The target is the disulfide bond formation protein DsbA from Streptomyces, possibly just one domain of it: MDTSTTAGSAAARPDRAALDVWCELQCPDCHRAQDDLRALRERYGDALEIRLRHFPLERHKHAYAAAQAYEEAYAQGRGQAYEEAVLARTGELGERGEQVLVEVAAELGLDAGEFESALIDGRHLLAVDADQAEGQAIGVTGTPTYVIDGERLDGGKSQEGLRERIEEIADRLLGR

The starting design is a 63-residue minibinder: MSPEFDRLLEEYFRVADARDAKRDEAKAAGTYKSPESKEIMREFRPELRRLIKRLLAIILAAQ

In silico complex, binder last:
């Protein structure tokens, strides 16, 4: 029979699982979630793909621009660093707006000309709007909202127990 | 997808290509960072946003 099957094929589930995190960069709750996301990255490494899904909240005036800024930082190879740096400054972002987005890009050594153009020329509108539309379609109403294996977990109400639940699901998916 | 979706997608890329061409012109002329170039780039946003909304509405209705 299948001698091509390795020890990991049938009992090992996908060797990767995905966690979508519906988030926006002006949200203080998304900033507080970073410790849990860091712990998940440490525990699962490449086995758990953590994907930022944009959900700019209308009440957060600069979240939409921040999502576009994230996409440009990602295209330049610094997505995670940019996400972390902007989330550490949600109050500044709320007060000073897009100036903060440009400052963080400069601190990370991004191409300033391309970065400023990306905030203006609409190159990332589709990526941001598609995420927001999908989030709305699956019932996301606040940030952060986690989705793993089709289960939606609302982190905007409380972070208590959410990492543990995510770990339970990830362990099951990965055969751990 | 429908012929309408395909037509809208082609139009989206046509507008995006026109924006990219204007950006390339500005870079070649050395005016890319000027206020005038930024205003030209900004003028593409409403049409791009309108096309995106229509494309996404079709995708979501098909689900």
């Amino acid at each position: 029979m299948d001698t091509s099957t390795t020890a990991g094929s049938a009992a090992a589930r996908p060797d990767r699982a995905a966690l979508d995190v519906w988030c926006e960069l002006q949200c203080p709750d998304c900033h507080r979630a970073q410790d849990d996301l860091r712990a998940l990255r440490e525990r699962y490494g490449d086995a758990l793909e953590i994907r930022l899904r944009h959900f700019p909240l209308e009440r957060h005036k600069h979240a939409y621009a921040a999502a576009q800024a994230y996409e440009e930082a990602y295209a330049q190879g610094r997505g995670q660093a940019y996400e972390e740096a902007v989330l550490a400054r949600t109050g500044e972002l709320g007060e000073r707006g897009e100036q903060v987005l440009v400052e963080v890009a400069a601190e990370l050594g991004l191409d300033a000309g391309e970065f400023e153009s990306a905030l203006i020329d609409g190159r990332h509108l589709l990526a941001v709007d598609a995420d927001q539309a999908e989030g709305q379609a699956i019932g996301v109403t606040g940030t952060p909202t986690y989705v793993i294996d089709g289960e939606r977990l609302d982190g905007g109400k409380s972070q208590e127990g959410l990492r543990e639940r995510i770990e339970e699901i990830a362990d099951r998916l990965l055969g751990r | 997808m429908s012929p309408e979706f395909d037509r809208l997608l082609e139009e989206y890329f046509r507008v995006a290509d026109a924006r990219d061409a204007k950006r390339d012109e500005a870079k070649a002329a050395g005016t890319y960072k000027s206020p005038e170039s930024k205003e030209i780039m900004r003028e593409f946003r409403p049409e791009l946003r309108r096309l995106i909304k229509r494309l996404l509405a079709i995708i979501l209705a098909a689900q």

The site is mostly helical. It runs along the target from G113 to A137, includes a short loop at G122 and R123, and is flanked by Y64. Acidic residues (E114, E116, D121, D129) are interspersed with nonpolar ones (I120, L125, L126, A130, A133). The binder meets this surface with two helices and the loop between them.

All structures here are models, and the effects on binding are predicted from them rather than measured. Each variant is made from the best design so far, the incumbent, and compared with it.

## Variant 1: R45V

R45V is predicted to bind the target more strongly than the starting design. In the binder's second helix, R45 hydrogen bonds to the target's Q68 and rests on I120, whereas valine sits against D121. A compact nonpolar side chain seems to fit here well enough to outweigh the lost hydrogen bond. This variant becomes the incumbent.

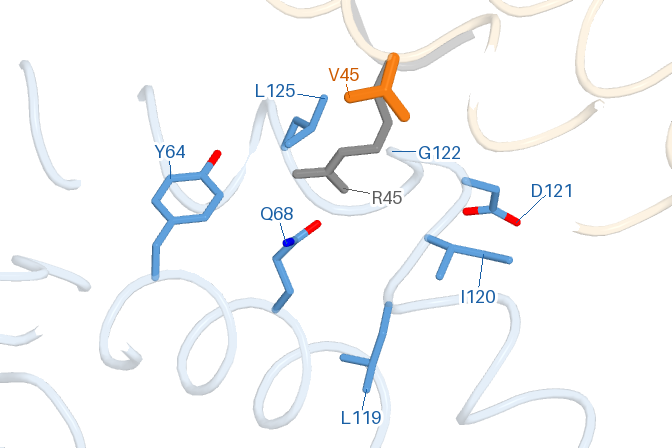
R45V, with the old side chain in gray, the new one in orange and target residues, including Q68, I120 and D121, in blue. Dashes in these pictures mark polar contacts in a single prediction; a bond that most other predictions lack is treated as absent in the text.

## Variant 2: R19K

The R19K variant is expected to bind much less strongly. From the first helix, R19 lies against the target's D121 and R123 and hydrogen bonds to the D121 backbone. Lysine keeps the charge and the packing but drops that bond, which by itself is a thin explanation for so large a loss. R19 stays.

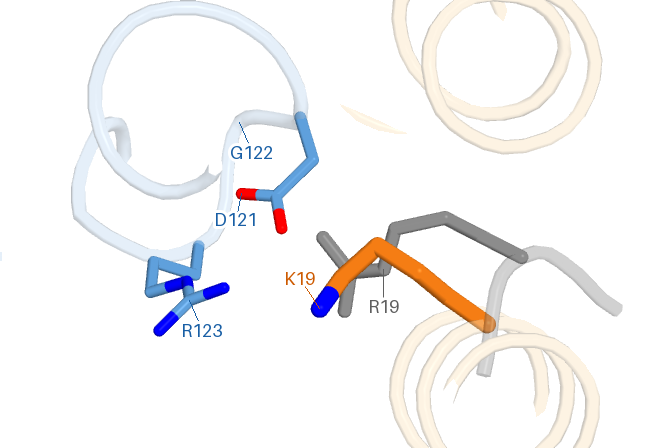
R19K beside target residues D121, G122 and R123.

## Variant 3: V45K

V45K leaves the binder's predicted hold on the target looser. Lysine trades the contact with D121 for the target's G122 and L125, and hydrogen bonds to the L119 backbone, while the binder's R49 comes off L125. Like the original arginine, it may be too long and polar for this spot, so valine is kept.

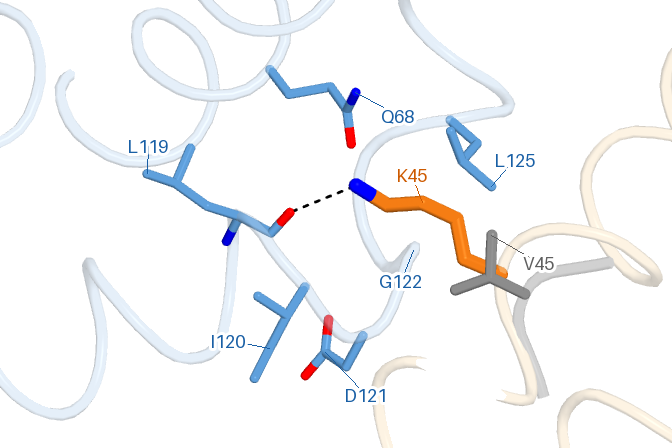
V45K with target residues L119, D121, G122 and L125.

## Variant 4: L56W

With L56W, the binder's predicted affinity falls. L56, late in the second helix, lies on the target's D129 and A130. Tryptophan spreads across L126, A130, A133 and E134, and contacts shift elsewhere too: the binder's V45 moves from D121 to L125, and its Y12 leaves L126. The bulky ring may force the helices into a poorer seating. Leucine remains.

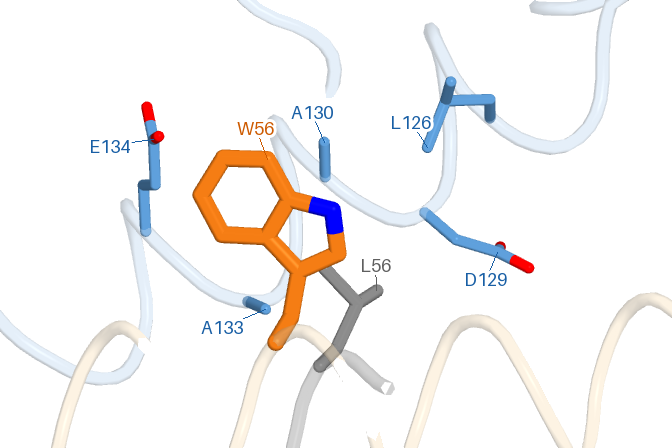
L56W among target residues L126, D129, A130, A133 and E134.

## Variant 5: K38Y

Modelling says K38Y leaves the interface about as strong as before. K38, early in the second helix, forms a salt bridge with the target's E116 and leans on I120. Tyrosine hydrogen bonds to E116 and covers S117 as well as I120, apparently a fair exchange for the charge. With no clear gain, K38 stays.

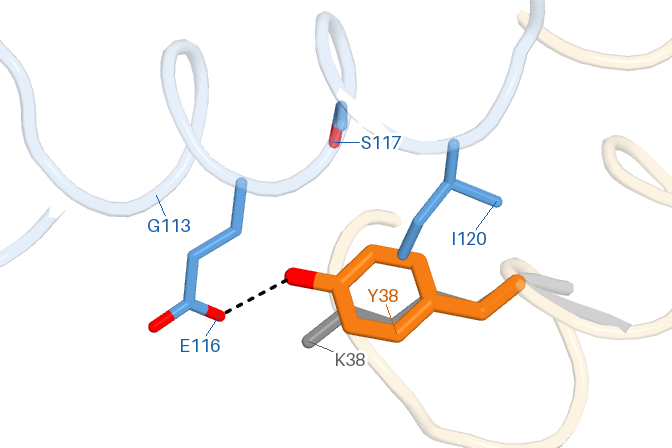
K38Y near target residues E116, S117 and I120.

## Variant 6: R19V+L60M

Compared with the incumbent, R19V+L60M is predicted to roughly preserve affinity. Valine still touches the target's D121 but loses the backbone hydrogen bond and R123. Near the binder's C terminus, methionine rests on A133 as leucine did. One replacement could be compensating for the other, but the bond from R19 is evidently not indispensable in these models. Neither is carried forward.

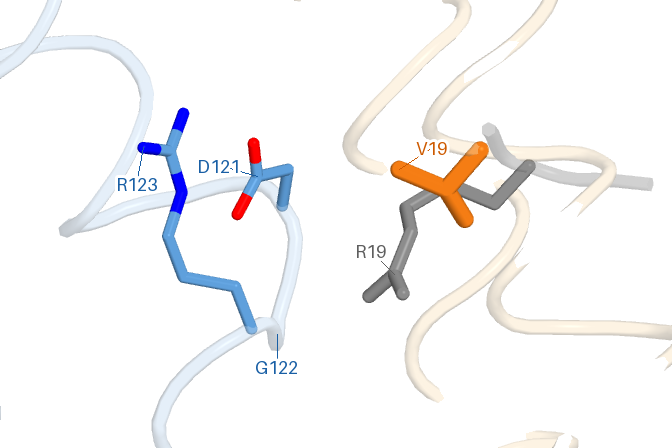
R19V next to target residues D121, G122 and R123.

## Variant 7: R49K

The R49K variant is expected to bind about as strongly as the incumbent. In the incumbent, R49 of the second helix simply lies against the target's L125. Lysine does so too, and adds a hydrogen bond to Y64 and a salt bridge with D129. Such pairings may do little more than repay the cost of shedding water, and the arginine is retained.

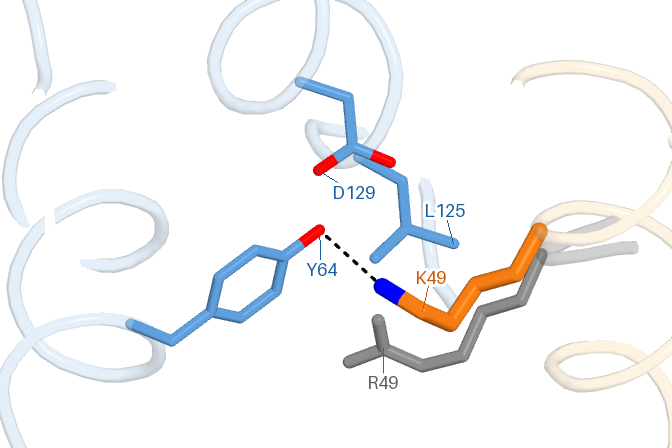
R49K with target residues Y64, L125 and D129.

## Variant 8: Y32F+L60I

The Y32F+L60I variant is predicted to bind more strongly. Y32, in the binder's loop, sits on the target's S117 and hydrogen bonds to E114, S117 and R123. Phenylalanine gives up those bonds and settles against G113 and S117, where the lack of large side chains should let a flat ring come close. Isoleucine at 60 keeps the contact with A133. Either replacement could account for the gain, and both join R45V in the new incumbent.

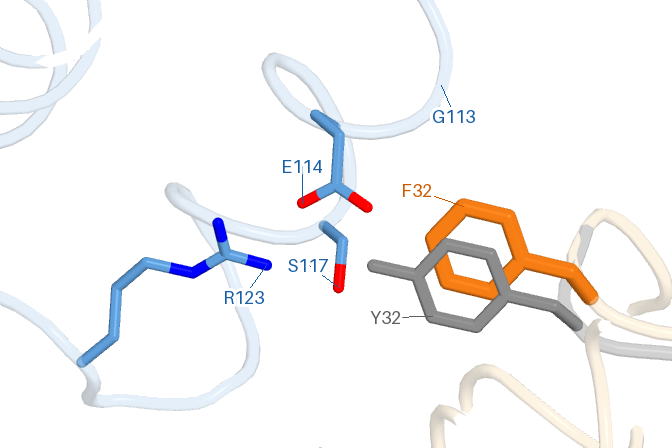
Y32F beside target residues G113, E114, S117 and R123.

## Variant 9: R19L+I52V

R19L+I52V leaves the predicted hold on the target far looser. The model cannot place this binder reliably, so there are no new contacts to read. In the incumbent, R19 engages the target's D121 and R123, while I52, in the second helix, nestles among L125, L126 and D129. Shortening I52 could leave a gap at that largely hydrophobic patch, but R19L may be just as responsible. Both are discarded.

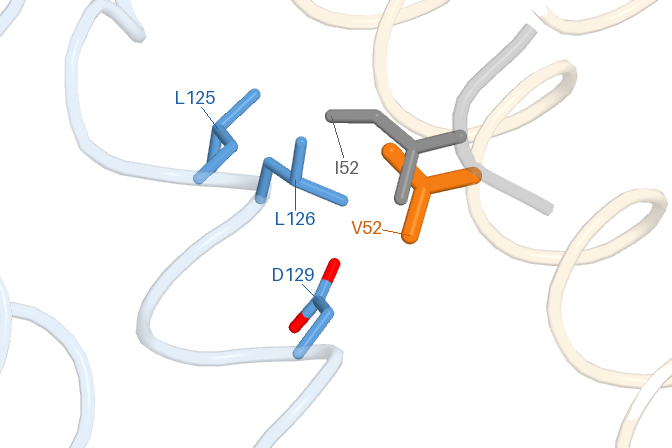
I52V with target residues L125, L126 and D129.

## Variant 10: I40T+R54K

When the binder is modified by I40T+R54K, its computed affinity holds about steady. Both positions are in the second helix, and neither makes a lasting contact with the target before or after. The incumbent stands.

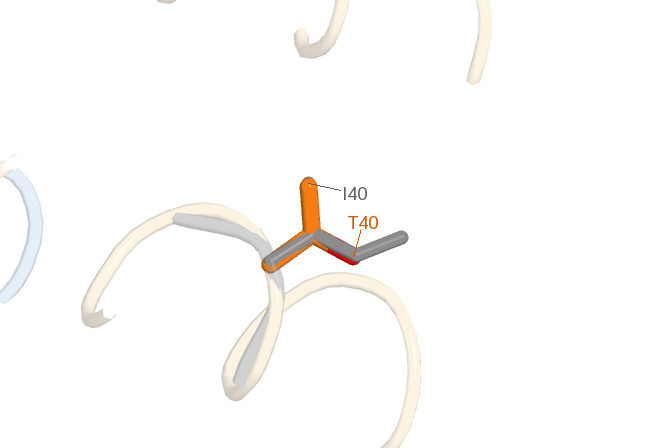
I40T, with no target residue close enough to draw.

## Variant 11: D17A+K53G

In the model, D17A+K53G leaves the strength of the interface essentially intact. The replacements remove a charge from each helix, at positions that stay clear of the target. Glycine usually destabilizes a helix, though no cost shows here. Neither is adopted.

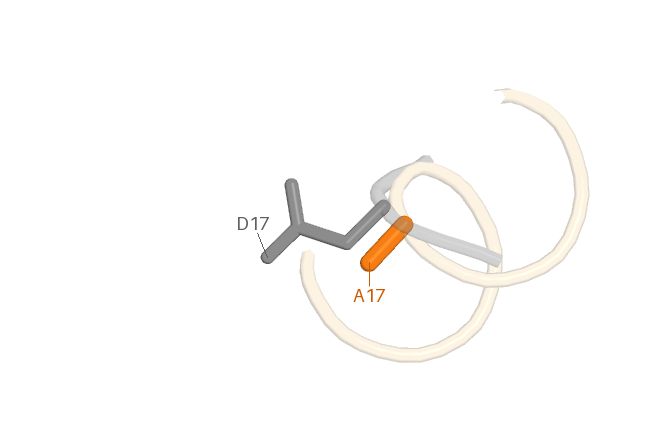
D17A, with no target residue within drawing range.

## Variant 12: R19Q+R49G

Relative to the incumbent, R19Q+R49G is predicted to reduce affinity. Glutamine keeps the hydrogen bond to the target's D121 backbone but no longer packs against D121 or R123. Glycine only grazes L125, and the binder's Y12 loses L126. Thinner packing is a plausible cause, though it cannot be assigned to either replacement, and both arginines stay.

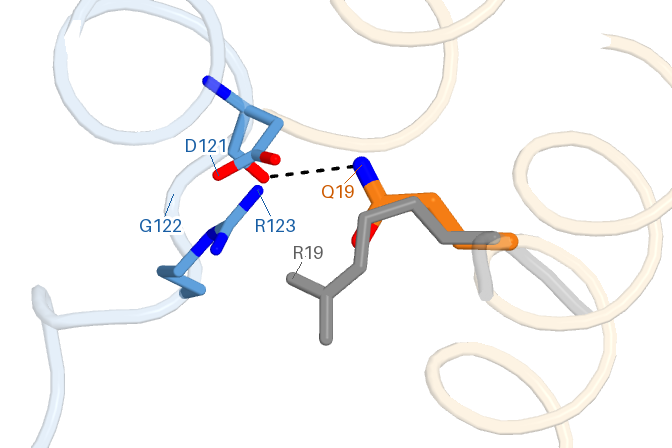
R19Q near target residues D121, G122 and R123.

## Variant 13: K27I+I52H

K27I+I52H is predicted to bind much less strongly than the incumbent, and no trustworthy arrangement of the complex emerges. Isoleucine cannot form the salt bridge that K27, in the first helix, makes with the target's E114. Histidine brings a polar ring to the position that faced L125 and L126. Either could be damaging, and the pair is dropped.

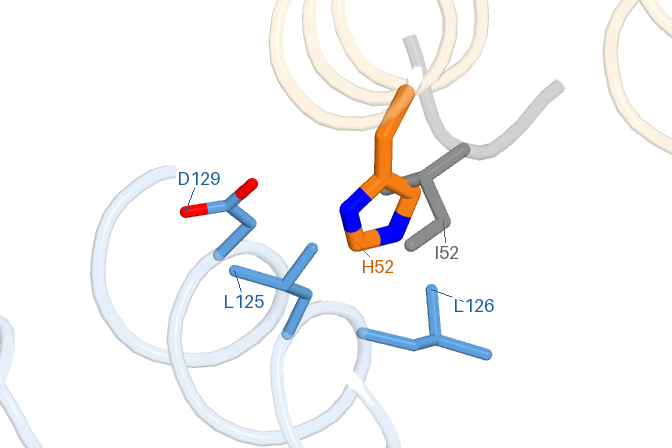
I52H with target residues L125, L126 and D129.

## Variant 14: S37G

The S37G variant is expected to bind about as strongly. Position 37, near the start of the second helix, has no persistent contact with the target as either serine or glycine. Serine is kept.

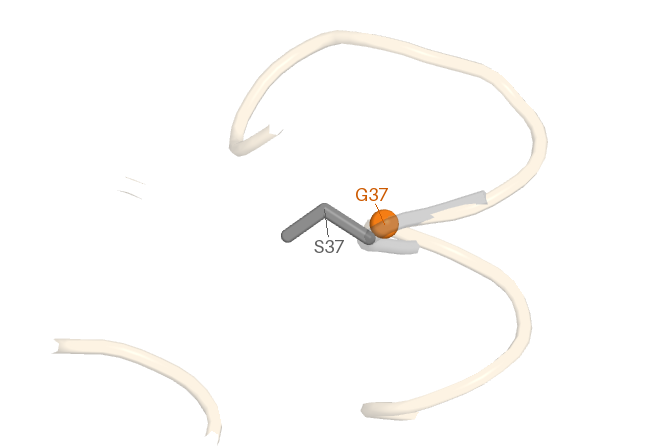
S37G, with no target residue near enough to show.

## Variant 15: F13Q

F13Q leaves the computed hold on the target much as it was. Exchanging an aromatic ring for an amide is a substantial change to the first helix, but neither side chain engages the target. F13 remains.

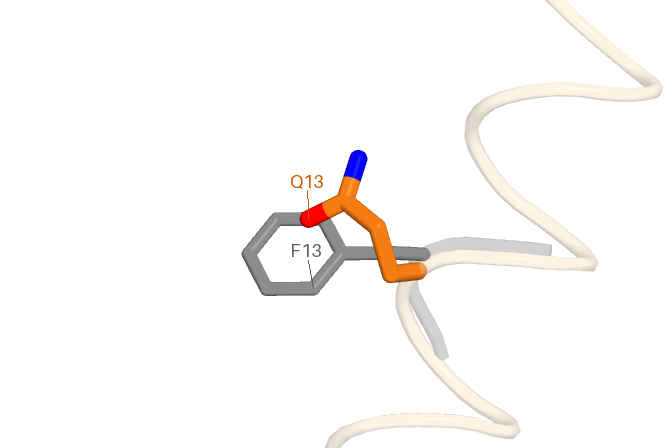
F13Q, too far from the target for any of its residues to be drawn.

## Variant 16: E39Q

With E39Q, the expected affinity barely moves. The replacement removes a negative charge from the second helix, which might matter opposite such an acidic site, but neither residue makes steady contact with it. The incumbent is unchanged.

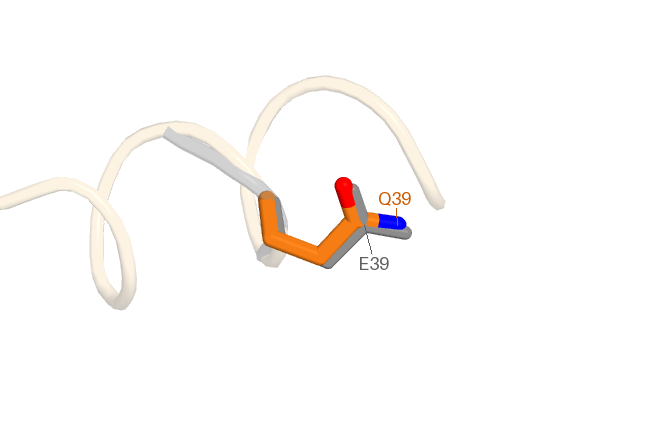
E39Q, with no target residue close enough to appear.

## Variant 17: V45N

Modelling says V45N greatly weakens the interface. Asparagine leaves the target's D121, touches L125 and hydrogen bonds to the I120 backbone. The binder's R49 picks up Y64 and D129, but its Y12, R19 and F32 lose their packing on L126, R123 and G113, respectively. Since asparagine is close to valine in size, polarity or shape looks more important here than length alone. V45 stays.

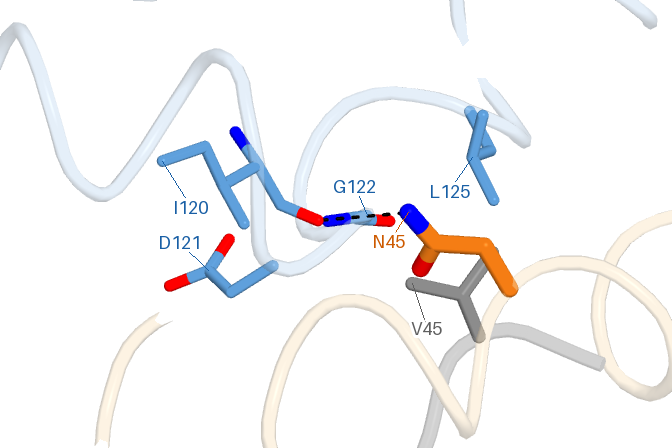
V45N among target residues I120, D121, G122 and L125.

## Variant 18: K27L

Compared with the incumbent, K27L is predicted to reduce affinity sharply. The salt bridge to the target's E114 disappears, and leucine finds no stable contact in its place. The binder's F32 and Y12 lose G113 and L126, and gains by its M41 on I120 and R49 on Y64 and D129 do not compensate. The lysine probably anchors this end of the binder, which would also fit the K27I+I52H result. It is retained.

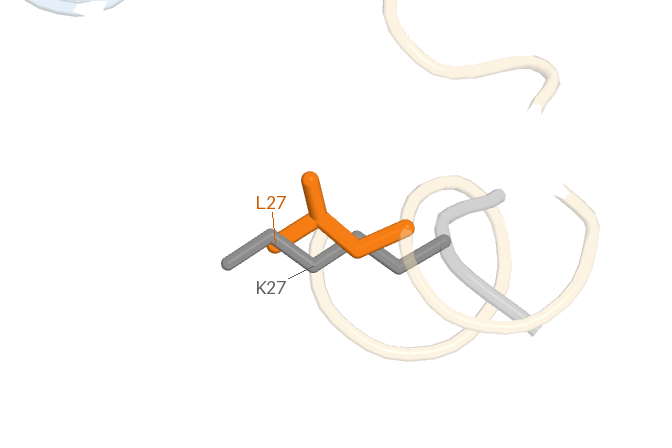
K27L, with the old binder laid onto the new pose and no target residue close enough to draw.

## Variant 19: R23L

The R23L variant is expected to bind less strongly than the incumbent. R23, in the first helix, sits near the like charge of the target's R123 but also forms a salt bridge with D121. Leucine removes both interactions and only brushes S117, D121 and R123. The attraction seems to be worth more than the repulsion costs, so R23 stays.

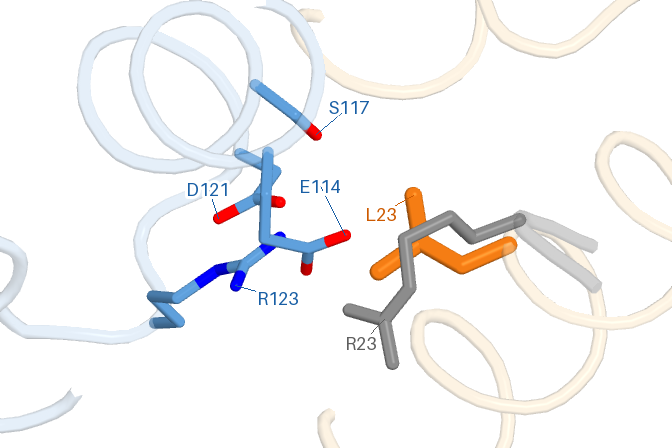
R23L with target residues E114, S117, D121 and R123.

## What the target wants

The best design is variant 8, which carries Y32F+R45V+L60I and is predicted to bind far better than the start, with a confidently modelled interface: MSPEFDRLLEEYFRVADARDAKRDEAKAAGTFKSPESKEIMREFVPELRRLIKRLLAIIIAAQ

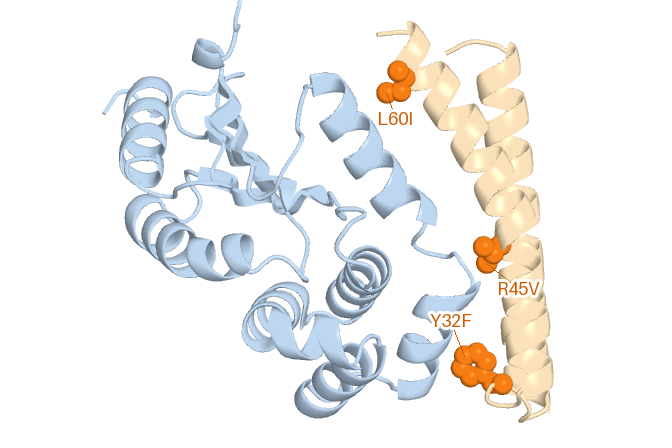
The final complex, with the target in pale blue, the binder in pale orange and the side chains that differ from the start as orange spheres.

The predictions favor long, basic side chains opposite the target's acidic stretch: the binder's K27 for E114 and R23 for D121. Leucine is costly at either position, especially 27. K38 pairs with the target's E116, although a hydrogen-bonding tyrosine does about as well. At binder position 19, arginine is the safe choice. Lysine fares badly there, yet valine is tolerated alongside L60M, so neither charge nor the backbone hydrogen bond gives a simple rule.

Elsewhere the predictions favor snug nonpolar packing. The clearest case is the binder's V45 against the target's D121, where arginine, lysine and asparagine all do worse despite forming hydrogen bonds. The binder's I52 on L125 and L126 is best left alone, though it was only changed in pairs. Its L56 suits D129 and A130 better than tryptophan does. F32 over the target's G113 and S117 and I60 on A133 are favored as a pair, and either arginine or lysine serves at binder position 49, beside L125.

Replacements away from the interface make little predicted difference. What the models disfavor is breaking the salt bridges from the first helix, putting a polar side chain at 45 or adding bulk at 56, and an extra hydrogen bond is no guarantee of a gain.